The target was a DUF306 domain-containing protein.

Target sequence: MKPLLALGLLAAALAGCAGKPVQLETERTYSVEWIGERPLIDNSHLTIILGEDGRAYGNAGCNHWFASYTRDGDKLSFSDAGSTRKMCAPALMEQENRFLQSLTTIERWDISPIDQLRLWPASGKPIRLWPDK

Starting antibody Fv, numbered sequentially along each chain: VH: EVQLVQSGAEVKKPGASVKVSCKASGYTFTEYLMHWVRQAPGQGLEWIGGIFPGKSVPFYRRKFQGRVTMTADTSTSTVYMELSSLRSEDTAVYYCAREDIDINALEYWGQGTLVTVSS VL: DVQVTQSPSSLSASVGDRVTITCRSSESIDEDNYFNTLSWYLHKPGKAPQLLIYEISNRLSGVPDRFSGSGSGTDFTLTISSLQPEDFATYYCQQSDDLRYTFGQGTKVEIK

Modelled complex:
Amino acid sequence: MKPLLALGLLAAALAGCAGKPVQLETERTYSVEWIGERPLIDNSHLTIILGEDGRAYGNAGCNHWFASYTRDGDKLSFSDAGSTRKMCAPALMEQENRFLQSLTTIERWDISPIDQLRLWPASGKPIRLWPDK
Amino acid sequence: EVQLVQSGAEVKKPGASVKVSCKASGYTFTEYLMHWVRQAPGQGLEWIGGIFPGKSVPFYRRKFQGRVTMTADTSTSTVYMELSSLRSEDTAVYYCAREDIDINALEYWGQGTLVTVSS
Amino acid sequence: DVQVTQSPSSLSASVGDRVTITCRSSESIDEDNYFNTLSWYLHKPGKAPQLLIYEISNRLSGVPDRFSGSGSGTDFTLTISSLQPEDFATYYCQQSDDLRYTFGQGTKVEIK
């Protein structure tokens, strides 16, 4: 038996497992896991969707949020952020306010070695997100 | 009292565009979402999308992405929905409806606007 | 997008009957998520739709107490405990997920 078969199958299997690069996509829901140094409080749901035409929106835990965004390569910024005005539990409102403030500081994005989306301020820890399932 | 008053019926040819208005009163226009829902003859209700007038940020059902544009004019408390490249299956009654943020449902509805697309 | 399926598509019933309409969502409703919920509407020809039930089981003010909503997960029910002549209409469930709304196909209730 020639070993040619085993070598060819291994090479093909490894090459076939390299999927397309993870990218920042429009009209895709990204779920927040961390805001800087703090993970989300239990049972809270925060999301970012980058819409077409420079608009962004999602959930901020208690309220829907809405903003404008610009993107140029890895540069990313949000402006004119606002939200609906529902009142929820104080911990959720604190997290919501902190999230909305963190958006105003974002200057760039990247993809981590574990395929996590990260939104970076000029200094400090990023917002960390996963794409929806 | 919340009121939503829509523009009148429209007759359009295939390939044209239609722009329907919804004038709101009785509440703070910029603080509530406005949605658009249609019903074609013999069909059920179909959600098209909505807008947050406070920041003029729309969000659309994927099916309508690229054909629908929603805008708001805060000076007149009016939301607009424009649907382009009209087809006969776009013949429907179009409703605006305000979401109540405390209940996450469409409590207040406009009277409806019939849009007819025929050759 | 979330798919929402109602059953039955139509039914006929007599005044005084108990009527149940079911709604099945393709994805589970997470009741801990403020933006993930289900509502019921009534729609009569020539009228705008009318909200009946919000957040699964809460009756909107002014809606008669013969209307009730229940359910969890993927399965939800609108019940009319004693059908009245004015209740002939098409009923819709509607699932909210974030900013996206999905209506069921409708259930036409006809009075015998």

None of these binders was made or assayed, and every structure and outcome described here is a computed prediction.

## Design 1: VL F35Y

VL F35Y, in CDR-L1, scored below the starting design, which remained the running best. The phenylalanine had nestled against target N59 and the stretch from G61 to H64. Tyrosine left that patch and lay against target H45 instead, while VL D30 and N33 lost their own contacts with that histidine. The two side chains differ only by a hydroxyl, so the patch may have had no room or suitable partner for a polar group at the tip of the ring.

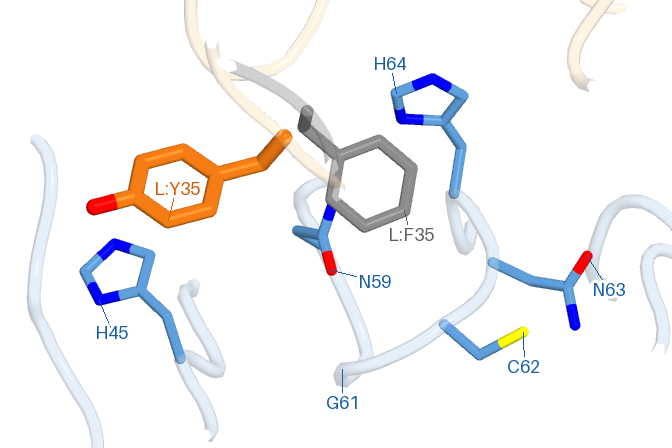
VL F35Y with the old side chain in gray, the new one in orange, and target H45, N59 and G61 to H64 in blue. Dashes in these pictures mark polar contacts in a single prediction; the text goes by what most predictions agree on, which may be fewer bonds.

## Design 2: VH E31D

With VH E31D, in CDR-H1, the design scored below the running best. Aspartate kept the salt bridge that glutamate had made with target R85 and also rested against that arginine. Elsewhere, VL D30 lost its hydrogen bond to target H45. The local contacts did not explain the drop, but keeping the charge on a shorter side chain was evidently not enough.

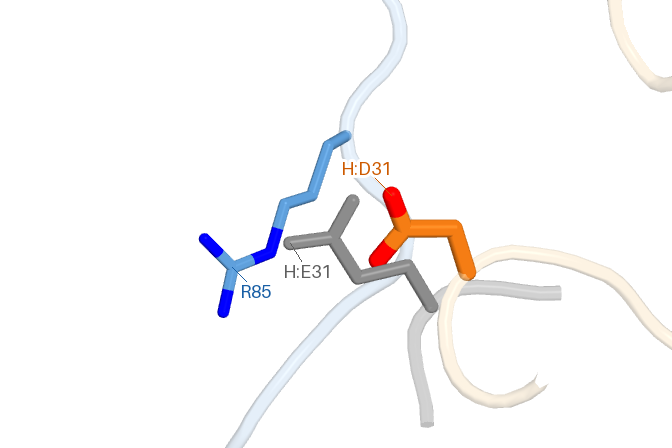
VH E31D beside target R85.

## Design 3: VL D98F/L99G

The CDR-L3 pair VL D98F/L99G scored far below the running best. VL D98 had hydrogen-bonded to target N59, and VL L99 had sat against target Y57, H64 and F66. The variant could not be placed reliably on the target, so its contacts were unknown. Phenylalanine cannot replace that hydrogen bond, and glycine has no side chain to cover an aromatic surface. Either mutation could have caused the fall.

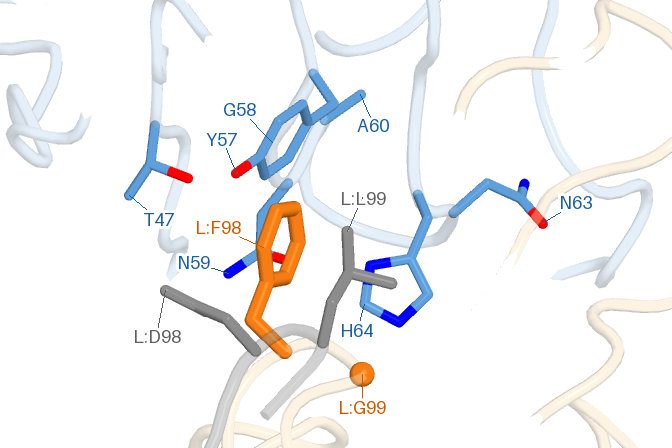
VL D98F/L99G laid onto the earlier design's pose, near target T47, Y57, N59 and H64.

## Design 4: VH I101H/VL Y34P

Combining VH I101H in CDR-H3 with VL Y34P in CDR-L1 gave a design that scored above the running best, and both mutations were carried forward. The isoleucine had lain along target T84, R85 and K86, whereas histidine met only K86. The tyrosine had reached target C88 and L92, whereas proline merely grazed target H45.

Other contacts shifted too. VH E31 settled against target R85, VH F52 reached target S83, and VL R100 gained a hydrogen bond to target T29. Meanwhile VH V57, VL D30 and VL D32 lost contacts with target Y57, H45 and N43, respectively. Since both mutated residues touched less than before, the benefit may have been indirect, perhaps through proline restricting the shape of its loop. Neither mutation could be credited alone.

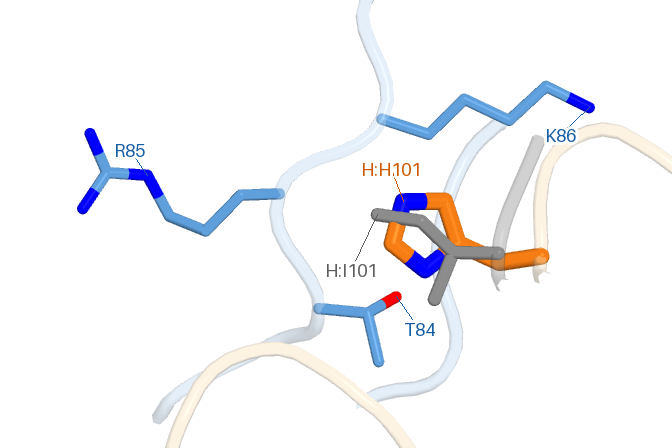
VH I101H beside target T84, R85 and K86.

## Design 5: VL D98N

VL D98N scored above the running best and took its place. Before and after the mutation, this CDR-L3 residue hydrogen-bonded to target T47 and N59, so the contacts offered no direct explanation. Asparagine has nearly the shape of aspartate, but it is neutral and can donate hydrogen bonds as well as accept them. It may have suited these uncharged partners because an amide costs less to pull out of water than a carboxylate.

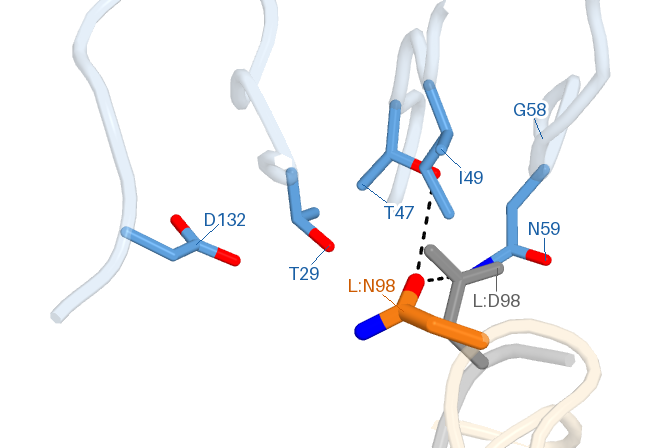
VL D98N among target T29, T47, I49 and N59.

## Design 6: VH V57F/VL P34Y

The design carrying VH V57F/VL P34Y scored far below the running best. In CDR-H2, phenylalanine kept the valine's contacts with target R55 and F66 and added A56 and Y57, but neighboring VH F59 lost its contact with target Y57. The restored VL tyrosine only brushed target K86. A salt bridge from VH E31 to target R85 and a hydrogen bond from VH E99 to target H64 appeared without rescuing the design. The larger ring may have crowded VH F59, although losing the proline could also have mattered.

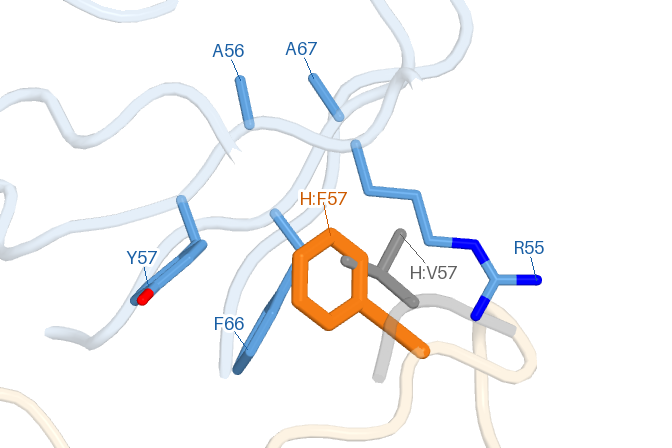
VH V57F with target R55, A56, Y57, F66 and A67.

## Design 7: VH K55N/VL D32L

VH K55N/VL D32L scored above the running best, and both mutations were kept. In CDR-H2, the lysine had leaned on target D80 and G82. Asparagine instead hydrogen-bonded to the backbone of target F66 and D80 while resting against F66. In CDR-L1, leucine gave up the backbone hydrogen bond that the aspartate had made to target H45, and only skimmed target N43 and H45.

Elsewhere, VH F52 picked up target G82, and VL N98 gained a hydrogen bond to target T29 and closer contact with T47. A short amide fastened to the target's backbone was a plausible source of the gain, but the leucine's share could not be separated out.

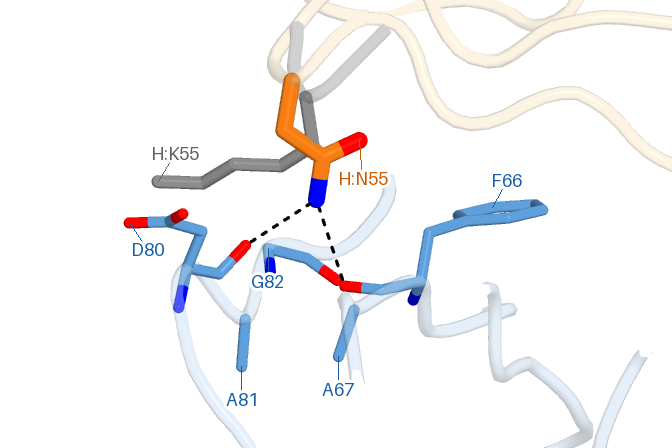
VH K55N near target F66, A67 and D80 to G82.

## Design 8: VH L33W/F52Y

With VH L33W/F52Y, the design scored far below the running best. VH L33 in CDR-H1 had touched target H64, F66 and T84, and VH F52 in CDR-H2 had covered target F66 and G82 to T84. No dependable binding arrangement emerged for the variant. Both mutations added bulk where the side chains converged on target F66 and T84, so overcrowding was a reasonable guess, with either or both responsible.

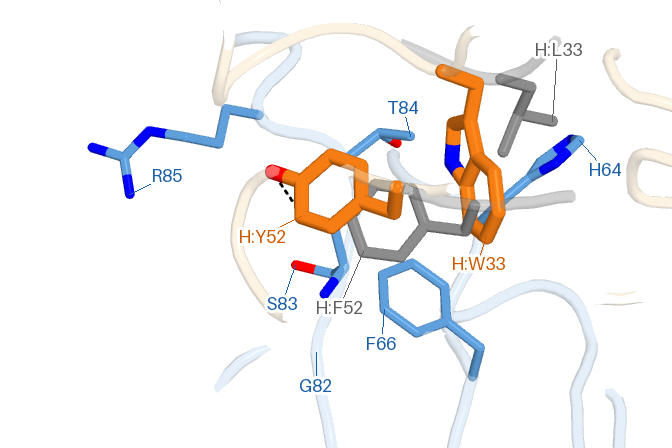
VH L33W/F52Y with target H64, F66 and G82 to R85.

## Design 9: VL L32F/N33R

In CDR-L1, VL L32F/N33R scored far below the running best. Locally, the contacts grew: phenylalanine rested on target N43, which leucine had hardly reached, and arginine added a hydrogen bond to the contact asparagine had made with target H45. VH E31 also formed a salt bridge with target R85.

In CDR-L3, however, VL N98 lost its hydrogen bond to target T29, and VL R100 lost its bond to the backbone of target E27. The larger side chains may have gained their contacts by nudging the light chain out of a better position, though the size of the drop was hard to read from these changes.

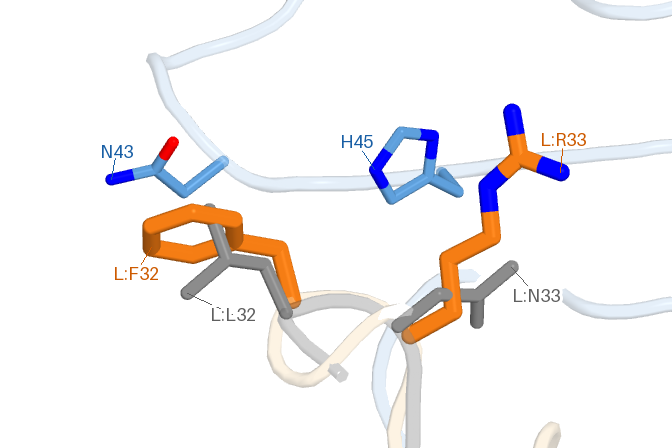
VL L32F/N33R beside target N43 and H45.

## Design 10: VH V57W

VH V57W on its own scored far below the running best. Tryptophan retained the valine's contacts with target R55, F66 and A67, reached Y57 and hydrogen-bonded to the backbone of A67. Despite further gains by VH E99 and VL N98, the surrounding fit loosened. VH L33 came away from target F66, VH F52 left target G82, and VH N55 lost its hydrogen bond to the backbone of target F66. As with phenylalanine at this position, a large ring seemed to win contacts at its neighbors' expense.

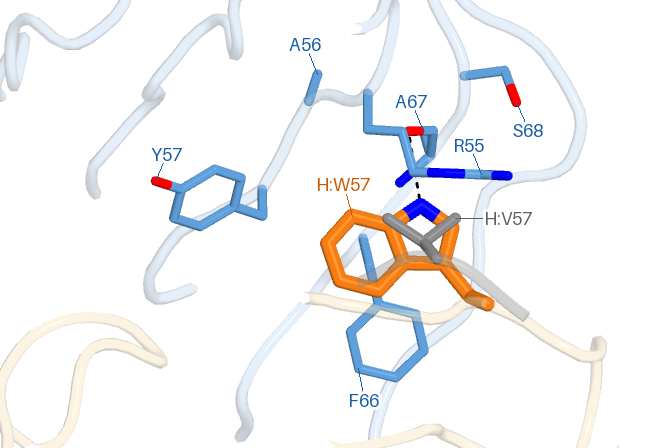
VH V57W with target R55 to Y57 and F66 to S68.

## Design 11: VH F59I/VL R100G

Pairing VH F59I with VL R100G gave a design that scored far below the running best. VH F59 in CDR-H2 had lain against target Y57 and F66. VL R100 in CDR-L3 had held target E27 through a salt bridge and a hydrogen bond to its backbone. The variant's position on the target was too uncertain to interpret. It had lost both an aromatic ring and a complementary charge, and either loss might have unsettled the interface.

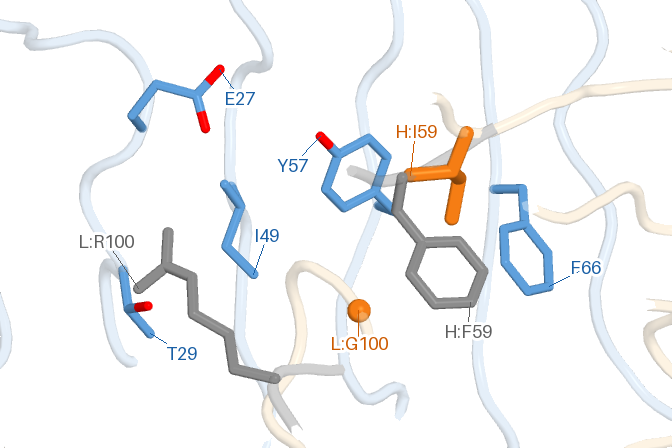
VH F59I/VL R100G with target E27, T29, Y57 and F66.

## Design 12: VL F35N/R100K

VL F35N/R100K scored below the running best. Asparagine touched and hydrogen-bonded to target N59 and H64, but no longer covered G61 to N63 as phenylalanine had. Lysine kept the positive charge yet lost the arginine's hold on target E27, making only slight contact with T29.

Elsewhere, new hydrogen bonds reached target K86 and H45, while VL N98 lost its bond to target N59 and VH L33 left target H64. The new polar contacts apparently could not replace the broad face of the ring, the reach of arginine's forked tip, or both.

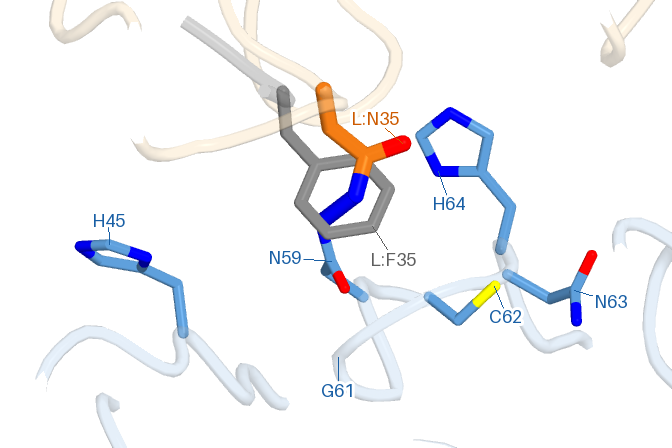
VL F35N beside target H45, N59 and G61 to H64.

## Design 13: VH L33V/N55K

The design with VH L33V/N55K scored far below the running best. Valine, shorter than leucine, lost target F66 and scarcely reached H64 and T84. Lysine still touched target F66 but lacked the asparagine's hydrogen bonds to the backbone of F66 and D80. VH F52 also moved, leaving target G82 to T84 for Y57, H64 and W65. This suggested that VH L33, VH N55 or both helped hold that ring against the target loop.

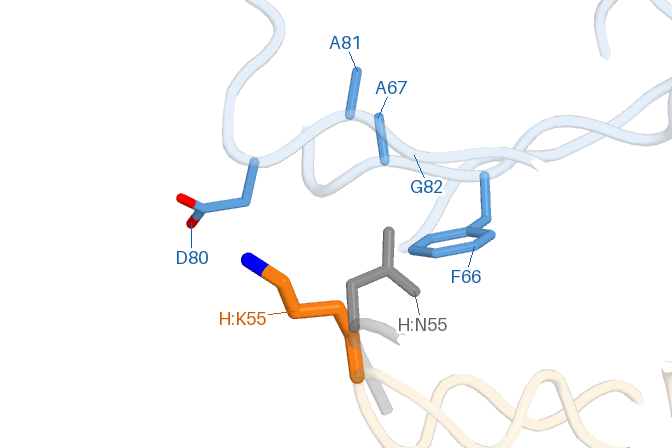
VH N55K near target F66, A67 and D80 to G82.

## Design 14: VH H101Q/N104Y

In CDR-H3, VH H101Q/N104Y scored about level with the running best and was not carried forward. Glutamine kept the histidine's contact with target T84 but lost K86. Tyrosine hydrogen-bonded to target K86, which asparagine had only grazed, and to the backbone of target C62. Framework residue VH Q65 also gained a hydrogen bond to target E27. The gains and the loss may have cancelled, or the new bonds may have been worth little more than the bonds to water they replaced.

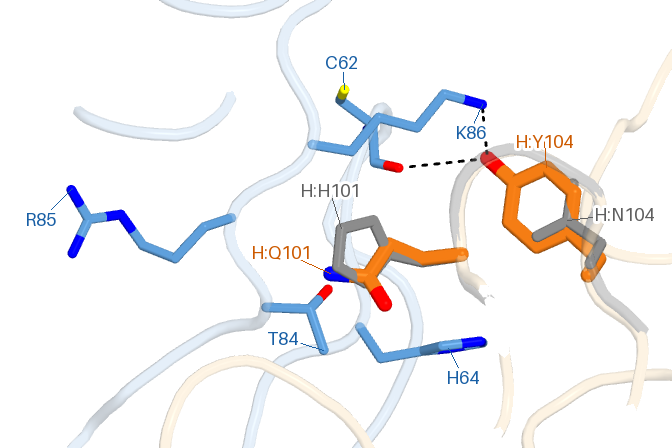
VH H101Q/N104Y with target C62, H64 and T84 to K86.

## Design 15: VH P58N/F59Y

VH P58N/F59Y, in CDR-H2, scored below the running best. Proline had rested against target R55, whereas asparagine only brushed D53 and R55. Tyrosine kept the phenylalanine's contact with target Y57 but lost F66. New hydrogen bonds formed elsewhere to target H64 and Y57, but VH L33, VL F35 and VL N98 lost contacts with target T84, N63 and T29, respectively. A more flexible backbone or the added hydroxyl could have shifted the fit.

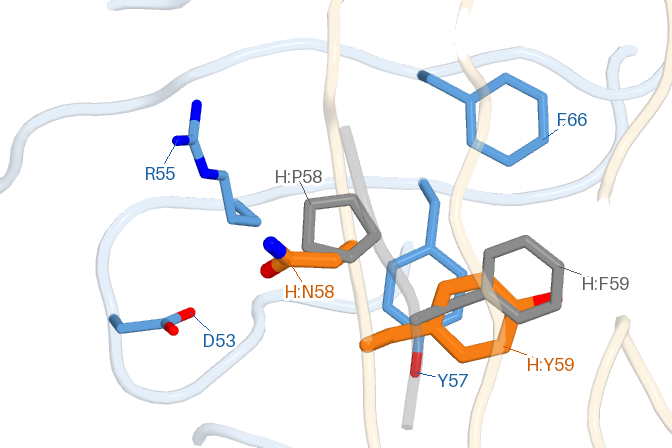
VH P58N/F59Y beside target D53, R55, Y57 and F66.

## Design 16: VH F52I/VL L99K

With VH F52I/VL L99K, the design scored far below the running best. VH F52 had spanned target F66 and G82 to T84, and VL L99 had fitted against target Y57, G58, H64 and F66. The variant yielded no trustworthy model of the complex. Isoleucine lacks a flat ring, and lysine would bring a charge onto a largely aromatic patch, so either was a plausible cause.

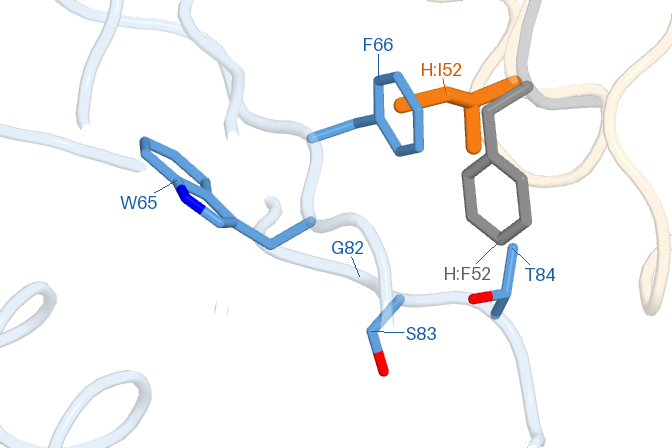
VH F52I laid onto the earlier design's pose, near target W65, F66 and G82 to T84.

## What the target wants from a binder

Design 7 was the best overall. It carried VH K55N/I101H and VL D32L/Y34P/D98N, scored far above the starting design and had a confidently predicted interface.

Final sequence: VH: EVQLVQSGAEVKKPGASVKVSCKASGYTFTEYLMHWVRQAPGQGLEWIGGIFPGNSVPFYRRKFQGRVTMTADTSTSTVYMELSSLRSEDTAVYYCAREDHDINALEYWGQGTLVTVSS VL: DVQVTQSPSSLSASVGDRVTITCRSSESIDELNPFNTLSWYLHKPGKAPQLLIYEISNRLSGVPDRFSGSGSGTDFTLTISSLQPEDFATYYCQQSDNLRYTFGQGTKVEIK

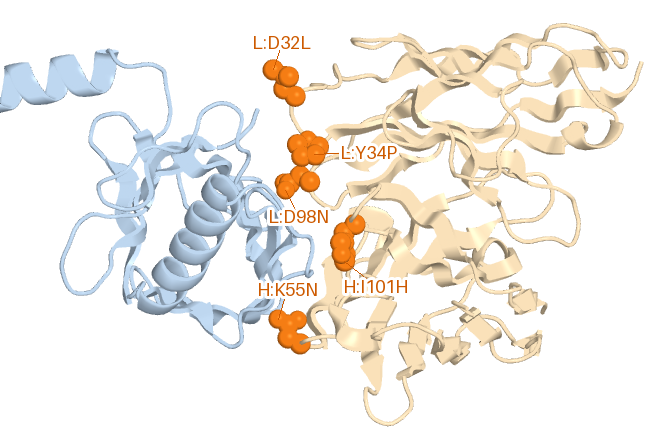
The final complex, with the target in pale blue, the binder in pale orange and the side chains that differ from the start as orange spheres.

The predictions favored a closely fitted hydrophobic surface over the target's strand residues Y57, H64 and F66 and the nearby loop from G82 to T84. Leucines at VH 33 and VL 99, phenylalanines at VH 52 and VH 59, and a compact valine at VH 57 supplied it. Another phenylalanine, at VL 35, covered target N59 and G61 to H64.

Around that core, they favored polar side chains with specific partners: asparagine at VL 98 for target T29, T47 and N59, asparagine at VH 55 for the backbone of target F66 and D80, arginine at VL 100 for target E27, and glutamate at VH 31 beside target R85. Single mutations supported the preferences at VH 31, VH 57, VL 35 and VL 98. The others, like the retained VH H101, VL L32 and VL P34, rested on paired mutations and were less certain.

The predictions argued against a large ring at VH 57, a hydroxyl on the ring at VL 35 and a shorter acid at VH 31. More tentatively, they disfavored resizing or charging the hydrophobic core and enlarging VL 32 and VL 33 together. Extra contacts at a mutated residue often came with weaker predicted binding when established contacts were lost elsewhere.